# Substitutions in a nanobody designed against a ribosome silencing factor

The target is the ribosome silencing factor of Entomospira.

Target sequence: MVDTPKKSLIKEVTLQLTHLFNDLQLQDITALDISAQCSWCDVIIVATYTSENQAKTVLQEAKSILYQSDFSTQPHSKMPQSKWFVLDAYDIVIHLLSSDERSFYKIEDMWHQGICLYPQDDHVEEN

Starting nanobody, numbered sequentially rather than by an antibody scheme: QVQLQESGGGLVQAGGSLRLSCAASGNIDSKHKKGWYRQAPGKEREFVAAILQYGSTLYADSVKGRFTISRDNAKNTVYLQMNSLKPEDTAVYYCASVEVDYWGQGTQVTVSS

In silico complex, binder last:
Amino acid sequence: MVDTPKKSLIKEVTLQLTHLFNDLQLQDITALDISAQCSWCDVIIVATYTSENQAKTVLQEAKSILYQSDFSTQPHSKMPQSKWFVLDAYDIVIHLLSSDERSFYKIEDMWHQGICLYPQDDHVEEN
Amino acid sequence: QVQLQESGGGLVQAGGSLRLSCAASGNIDSKHKKGWYRQAPGKEREFVAAILQYGSTLYADSVKGRFTISRDNAKNTVYLQMNSLKPEDTAVYYCASVEVDYWGQGTQVTVSS
Repeated sequence: MVDTPKKSLIKEVTLQLTHLFNDLQLQDITALDISAQCSWCDVIIVATYTSENQAKTVLQEAKSILYQSDFSTQPHSKMPQSKWFVLDAYDIVIHLLSSDERSFYKIEDMWHQGICLYPQDDHVEEN
Repeated sequence: QVQLQESGGGLVQAGGSLRLSCAASGNIDSKHKKGWYRQAPGKEREFVAAILQYGSTLYADSVKGRFTISRDNAKNTVYLQMNSLKPEDTAVYYCASVEVDYWGQGTQVTVSS
């Protein structure tokens, strides 16, 4: 089945974001297509940061990619008192958590039926 | 009725160049987000490049530095300049409009080694 042009663009922007996250050494990067379960969001990206300064740098660079790709972001989409950062670009939502918070909240379990877009390791043993 | 018409494909030697054109008509506005995608035999259609509403551009990593997307609003036409072509660029190239989720018919590009 061939994706629509809109879905293909969302997937490409997702791929560019996950490559950025990998280049900036975030851990356990997971991107899920949740569009079948969620009517207001197509993709979530969850990643583990090792320092708050790293997370802030990643968010700045992610905002740049999103703006360059005509995605709007919410002005007050997060930075609560917790160490859980959220960047909400409507069709794509990014969650950055520390290792402890990731293990505690397990937020991707809500979306376990989502289609994995990243990682795309071709060395997966499924032959 | 054809609303996106690709042209400019053909056979070219590795290292060569081609320029694809995509003429839009009907209800496809010149400032709609448009893109180029490609499909090699037996593979899924993959993103190549897009030009967005206000003129910013997006490229797949595999073509950055070699391909350039541009548009001419007066002619309602989008272009893909393809330089330094490689055999792995061989595919059918499709023009697409994101706003109306419409695919063109495609134009074949074949790069011989």

All structures and binding outcomes described here come from computational prediction, not from measurement.

## Leucine 52 to valine, serine 56 to histidine, leucine 58 to alanine

Problem: The starting nanobody has no reliable placement on the target, so these CDR2 residues have no assignable contacts. How does shortening both leucines and enlarging the serine compare with this parent?

Solution: The variant is disfavored by the calculation. Its placement is also uncertain, so contacts cannot explain why.

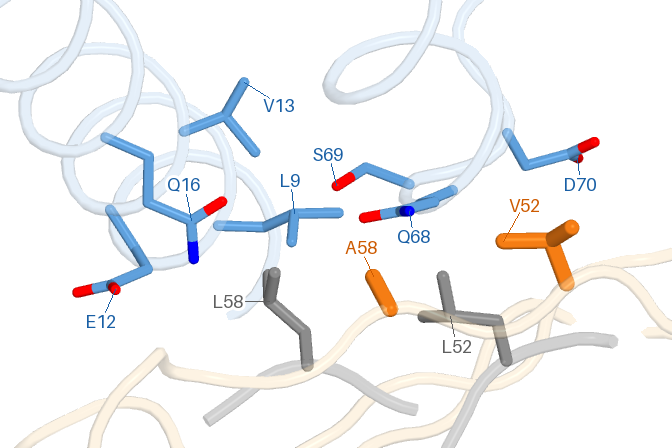
Leucine 52 to valine and leucine 58 to alanine, with old side chains gray, new ones orange and target residues, including Leu9 and Gln16, blue. These views use one predicted model apiece and draw its polar contacts as dashes; the text follows the consensus of the predictions, so the two can differ.

## Tyrosine 59 to glutamine, aspartate 101 to glutamine

Problem: Neither nanobody Tyr59 in CDR2 nor Asp101 in CDR3 has a known partner. What happens when a ring and a negative charge both become neutral amides?

Solution: The pair is predicted to diminish binding. No dependable binding geometry emerges to suggest a cause.

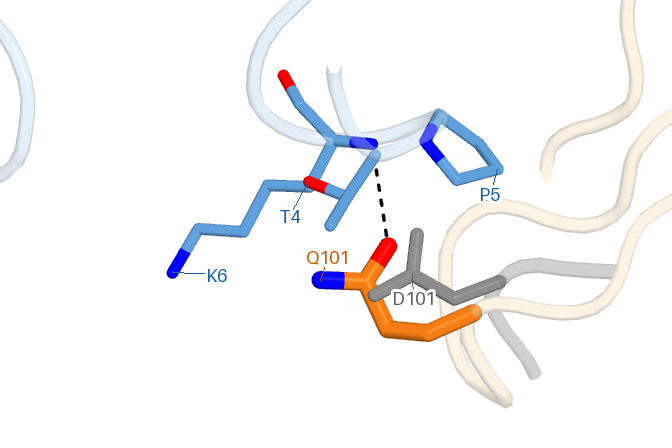
Aspartate 101 to glutamine, with target Thr4, Pro5 and Lys6.

## Serine 56 to tyrosine, tyrosine 59 to glutamine

Problem: These substitutions add a ring at one CDR2 position and remove one at another, neither with established contacts. What does the exchange do?

Solution: It is predicted to be deleterious. The nanobody remains unsettled on the target, leaving the result unexplained.

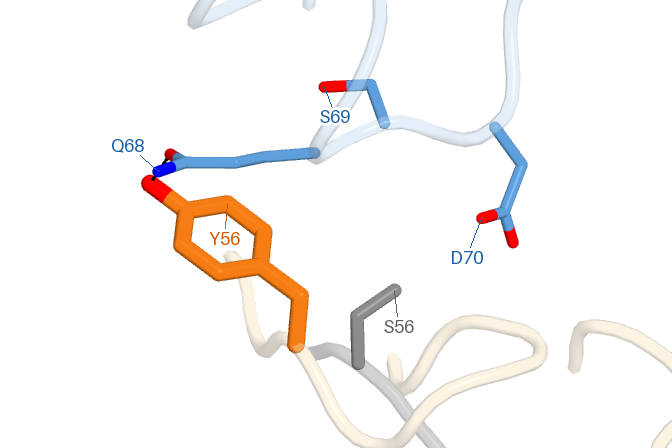
Serine 56 to tyrosine, with target Gln68, Ser69 and Asp70.

## Leucine 52 to phenylalanine, tyrosine 54 to arginine

Problem: The parent's Leu52 and Tyr54 likewise have no defined partners. How does CDR2 fare with a ring at 52 and a positive charge at 54?

Solution: The variant is predicted to boost binding greatly and becomes the parent. A defined interface appears: Phe52 rests against target Leu9, Gln68, Ser69 and Asp70, while Arg54 lies against target Tyr67 and hydrogen-bonds to it. The broad ring plausibly bridges two target helices while arginine secures the edge, though their contributions cannot be separated.

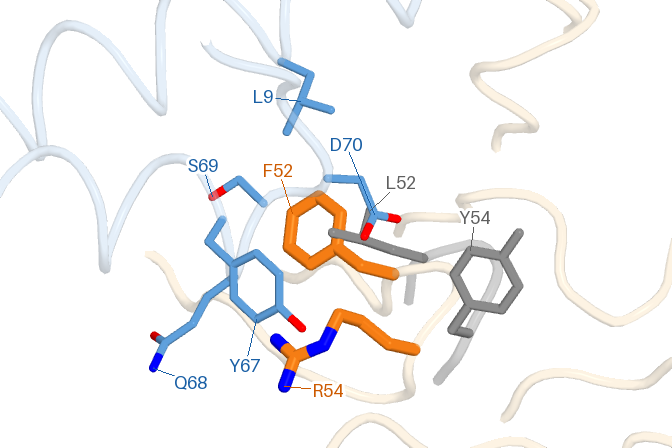
Leucine 52 to phenylalanine and tyrosine 54 to arginine, with target Leu9 and Tyr67 through Asp70.

## Serine 56 to glycine, valine 98 to threonine

Problem: Nanobody Ser56 touches target Gln68 and hydrogen-bonds to its backbone. Val98, in CDR3, sits against target Lys6 and Leu9. What follows from removing one hydroxyl and introducing another?

Solution: Binding is predicted to weaken. Gly56 only grazes target Gln68, and Thr98 keeps valine's partners while adding target Pro5. Nanobody Lys33 leaves target Asp70, as Arg54 gains a salt bridge to that residue and a hydrogen bond to the target Tyr67 backbone. Losing serine's bond, or placing a hydroxyl against nonpolar surface, may outweigh those gains.

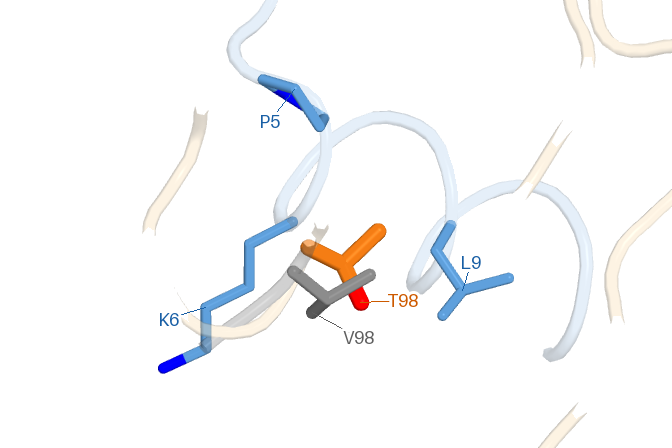
Valine 98 to threonine, with target Pro5, Lys6 and Leu9.

## Arginine 54 to leucine, leucine 58 to tyrosine

Problem: Nanobody Arg54 engages target Tyr67, and Leu58 leans on target Gln16. What is the effect of a nonpolar side chain at 54 and an aromatic one at 58?

Solution: The calculation strongly disfavors the pair, and the defined placement disappears. Leucine cannot supply arginine's side-chain hydrogen bond, and tyrosine may fit poorly against the target helix. Either could be responsible.

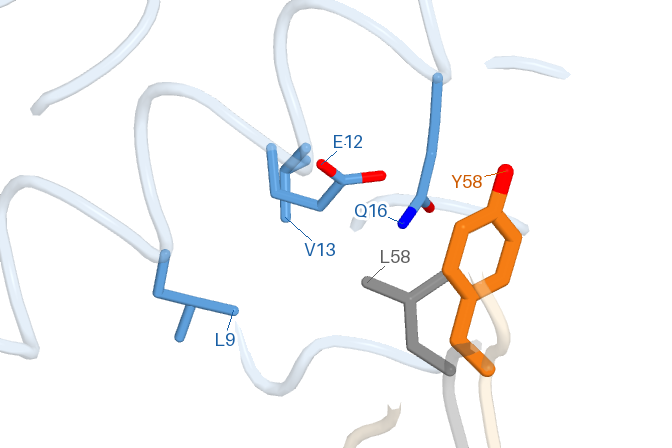
Leucine 58 to tyrosine, with target Leu9, Glu12, Val13 and Gln16.

## Phenylalanine 52 to glutamine, serine 56 to asparagine, aspartate 101 to asparagine

Problem: Nanobody Phe52 spans target Leu9 and Gln68 through Asp70, and Ser56 bonds to the target Gln68 backbone. Asp101 touches target Thr4 and hydrogen-bonds to the target Lys6 backbone. How do amides perform here?

Solution: They are predicted to be highly deleterious. Both asparagines preserve the hydrogen bonds, Asn101 adds target Pro5, and Arg54 gains bonds to target Asp70 and the Tyr67 backbone. Gln52, however, loses target Leu9 and Gln68. That lost packing is a likely cost, although neutralizing position 101 may also matter.

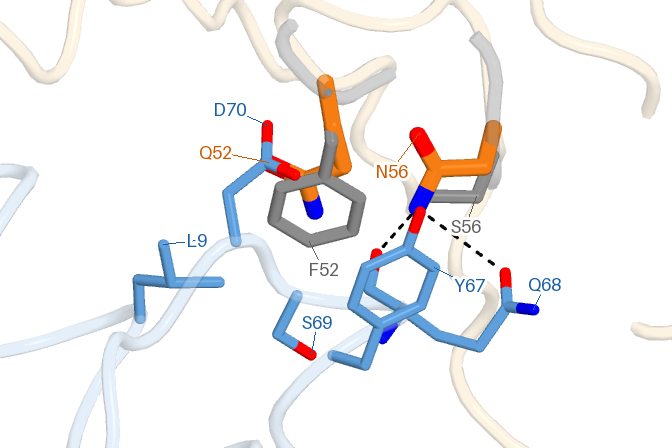
Phenylalanine 52 to glutamine and serine 56 to asparagine, with target Leu9 and Tyr67 through Asp70.

## Leucine 58 to valine, tyrosine 102 to isoleucine

Problem: Nanobody Leu58 contacts target Gln16, while Tyr102 in CDR3 just brushes target Pro5. What do smaller, branched side chains do?

Solution: This variant is predicted to diminish binding. Both residues keep their partners, and Asp101 adds a hydrogen bond to target Thr4, so the contacts do not account for the decline.

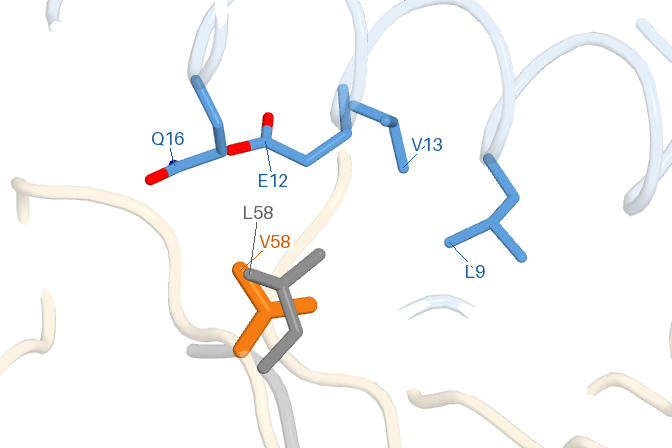
Leucine 58 to valine, with target Leu9, Glu12, Val13 and Gln16.

## Phenylalanine 52 to tyrosine, serine 56 to threonine, aspartate 101 to asparagine

Problem: In the parent, Phe52 covers target Leu9 and Gln68 through Asp70, while Ser56 and Asp101 bond to target backbone at Gln68 and Lys6, respectively. What comes of giving each a close chemical relative?

Solution: Predicted binding weakens sharply, and the nanobody can no longer be placed reliably. An extra hydroxyl at 52 or methyl at 56 may crowd the interface, or the charge at 101 may be missed.

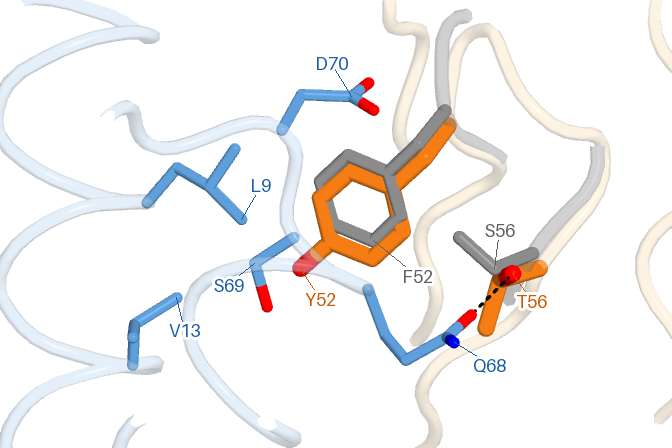
Phenylalanine 52 to tyrosine and serine 56 to threonine, with target Leu9, Val13 and Gln68 through Asp70.

## Phenylalanine 52 to serine, aspartate 101 to arginine

Problem: Nanobody Phe52 reaches target Leu9 and Gln68 through Asp70, and Asp101 sits by target Thr4 and Lys6. How does shrinking the first and reversing the charge of the second play out?

Solution: The combination is heavily disfavored by the calculation and leaves no trustworthy placement. Serine probably leaves the ring's space unfilled, and arginine may be repelled by target Lys6.

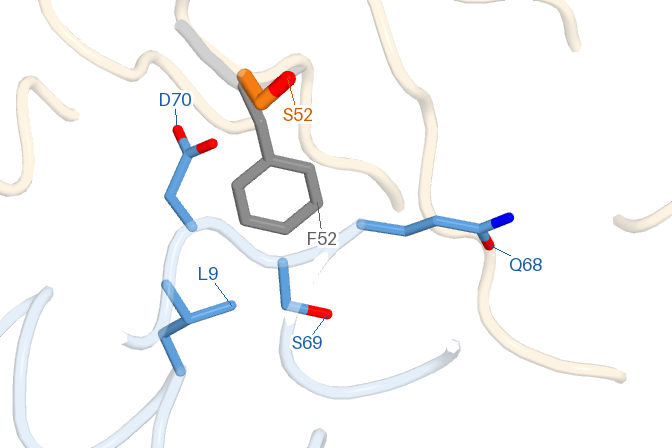
Phenylalanine 52 to serine, laid onto the parent's pose, with target Leu9 and Gln68 through Asp70.

## Lysine 33 to arginine, valine 100 to threonine

Problem: Nanobody Lys33, in CDR1, touches the target's loop residue Asp70. Val100, in CDR3, has no consistent partner. What happens with a broader positive group at 33 and a hydroxyl at 100?

Solution: The pair is predicted to be beneficial and is carried forward. Arg33 keeps target Asp70, reaches target Leu9 and hydrogen-bonds to the target Ser69 backbone. Phe52 gives up target Asp70, and Ser56 retains only its hydrogen bond. Since Thr100 stays off the target, arginine's reach is the likelier explanation, though it is not tested alone.

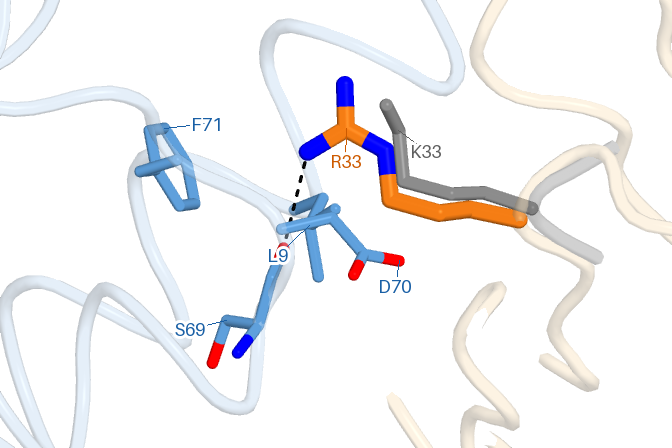
Lysine 33 to arginine, with target Leu9, Ser69, Asp70 and Phe71.

## Serine 56 to glycine, tyrosine 102 to phenylalanine

Problem: In the new parent, Ser56 bonds to the target Gln68 backbone, and Tyr102 skims target Pro5. What does removing both hydroxyls do?

Solution: The substitutions are predicted to weaken binding. Phe102 skims the target as tyrosine does, but Gly56 has no lasting contact. Both variants with Gly56 lose the hydrogen bond and are disfavored, suggesting that this bond matters.

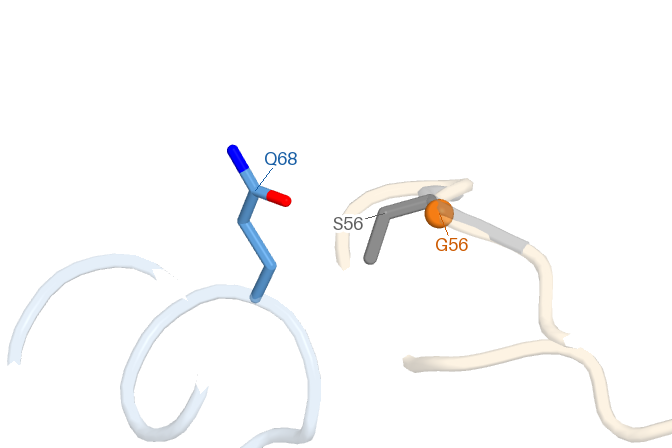
Serine 56 to glycine, with target Gln68.

## Leucine 58 to glutamine, serine 97 to phenylalanine

Problem: Nanobody Leu58 rests on target Gln16, and Ser97 in CDR3 lightly touches target Pro5. How does the design respond to an amide at 58 and a large ring at 97?

Solution: A large drop in binding is predicted. Gln58 hydrogen-bonds to target Gln16 and Phe52 regains target Asp70, but Phe97 finds no stable partner and Asp101 loses its contact with target Pro5. The ring may disturb CDR3, or the new bond may not repay the loss of leucine's packing.

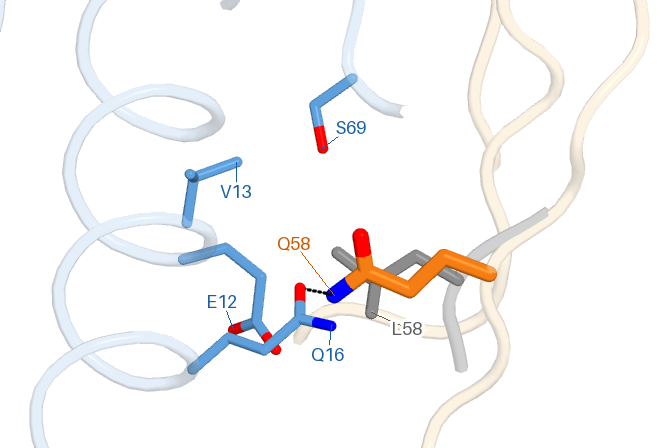
Leucine 58 to glutamine, with target Glu12, Val13, Gln16 and Ser69.

## Aspartate 101 to tyrosine, tyrosine 102 to phenylalanine

Problem: Nanobody Asp101 contacts target Thr4 and Pro5 and bonds to the target Lys6 backbone. Tyr102 only grazes target Pro5. What is the effect of these aromatic replacements?

Solution: They are predicted to diminish binding substantially. Tyr101 retains only target Thr4, while Phe102 behaves like its predecessor. Framework Tyr37 gains a hydrogen bond to the target Pro5 backbone, and Phe52 and Ser56 recover some packing, apparently without compensating. Aspartate probably suits this spot because a small, negative group complements the exposed backbone amides at the start of a helix.

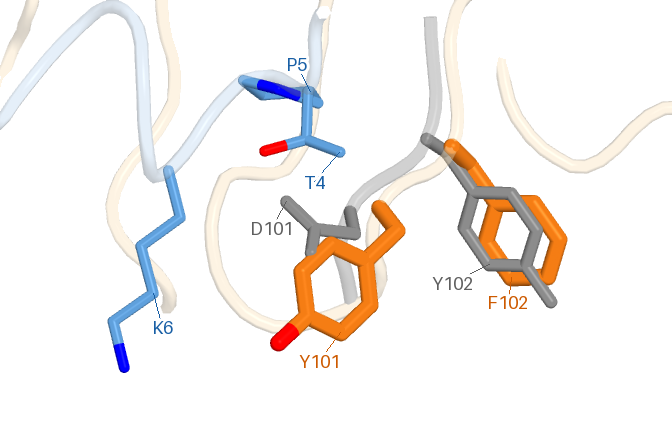
Aspartate 101 to tyrosine and tyrosine 102 to phenylalanine, with target Thr4, Pro5 and Lys6.

## Phenylalanine 52 to lysine, tyrosine 59 to aspartate

Problem: Nanobody Phe52 lies against target Leu9, Gln68 and Ser69, while Tyr59 makes glancing contact with target Gln16. What happens when both rings become charged side chains?

Solution: The variant is predicted to be severely deleterious, with no dependable placement. Lysine likely makes a poor partner for target Leu9, consistent with the other polar replacements at 52, although Asp59 may contribute.

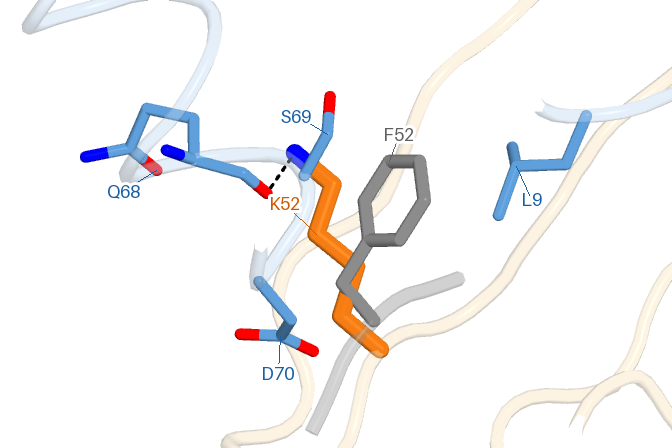
Phenylalanine 52 to lysine, with target Leu9 and Gln68 through Asp70.

## Lysine 34 to methionine, glutamine 53 to arginine, valine 98 to isoleucine

Problem: Nanobody Lys34, in CDR1, makes no regular target contact. Gln53, in CDR2, hydrogen-bonds through its backbone to target Asp70, and Val98 touches target Lys6 and Leu9. How does this trio fare?

Solution: It is predicted to strengthen binding and is kept. Arg53 preserves the backbone bond and now lies against target Asp70, Ile98 extends to target Pro5, and Met34 stays off the target. Framework Tyr37 gains a bond to the target Pro5 backbone, while Trp103 loses one to the target Asp3 backbone, and Arg33 sits near the like-charged target Lys6. Fuller nonpolar packing and a positive residue beside an aspartate may outweigh these costs, but no substitution is isolated.

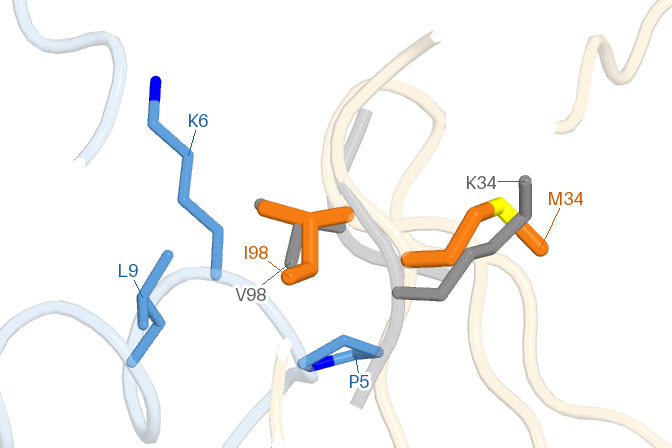
Valine 98 to isoleucine and lysine 34 to methionine, with target Pro5, Lys6 and Leu9.

## The resulting design and what the target wants

The best design overall carries Arg33, Met34, Phe52, Arg53, Arg54, Ile98 and Thr100. The calculation strongly favors it over the start, with moderate confidence in its interface.

Its sequence: QVQLQESGGGLVQAGGSLRLSCAASGNIDSKHRMGWYRQAPGKEREFVAAIFRRGSTLYADSVKGRFTISRDNAKNTVYLQMNSLKPEDTAVYYCASIETDYWGQGTQVTVSS

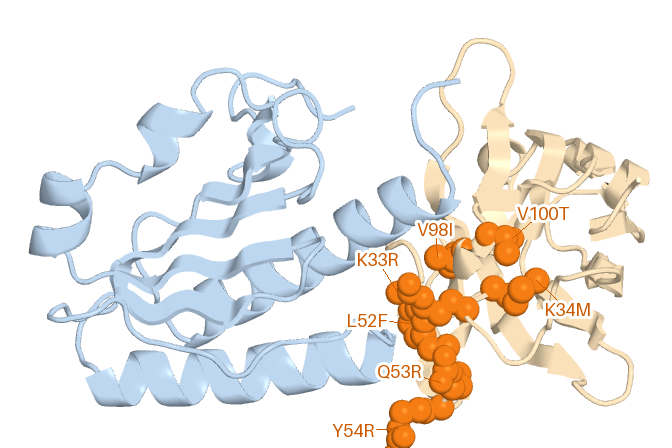
The final complex, with the target pale blue, the nanobody pale orange and side chains that differ from the start as orange spheres.

Because substitutions come in groups, preferences at single positions remain inferences. The predictions favor nonpolar cover for target Pro5 and Leu9, supplied by nanobody Phe52 and Ile98, with Ala96 and framework Tyr37 and Trp103 around the proline. Farther along that helix, nanobody Phe47 meets target Glu12, and Leu58 meets both Glu12 and Gln16.

Around target Tyr67 through Asp70, the predictions favor long, positive hydrogen-bonding side chains, namely arginines at nanobody positions 33, 53 and 54. Small polar residues suit the target's exposed backbone: nanobody Ser56 at Gln68, and Asp101 at Lys6.

The calculation disfavors variants with polar or small residues at 52, leucine at 54, glycine at 56, a ring at 97, threonine at 98, or any tested replacement of Leu58 or Asp101. Extra hydrogen bonds elsewhere are not predicted to rescue a design that gives up this central packing or these backbone anchors.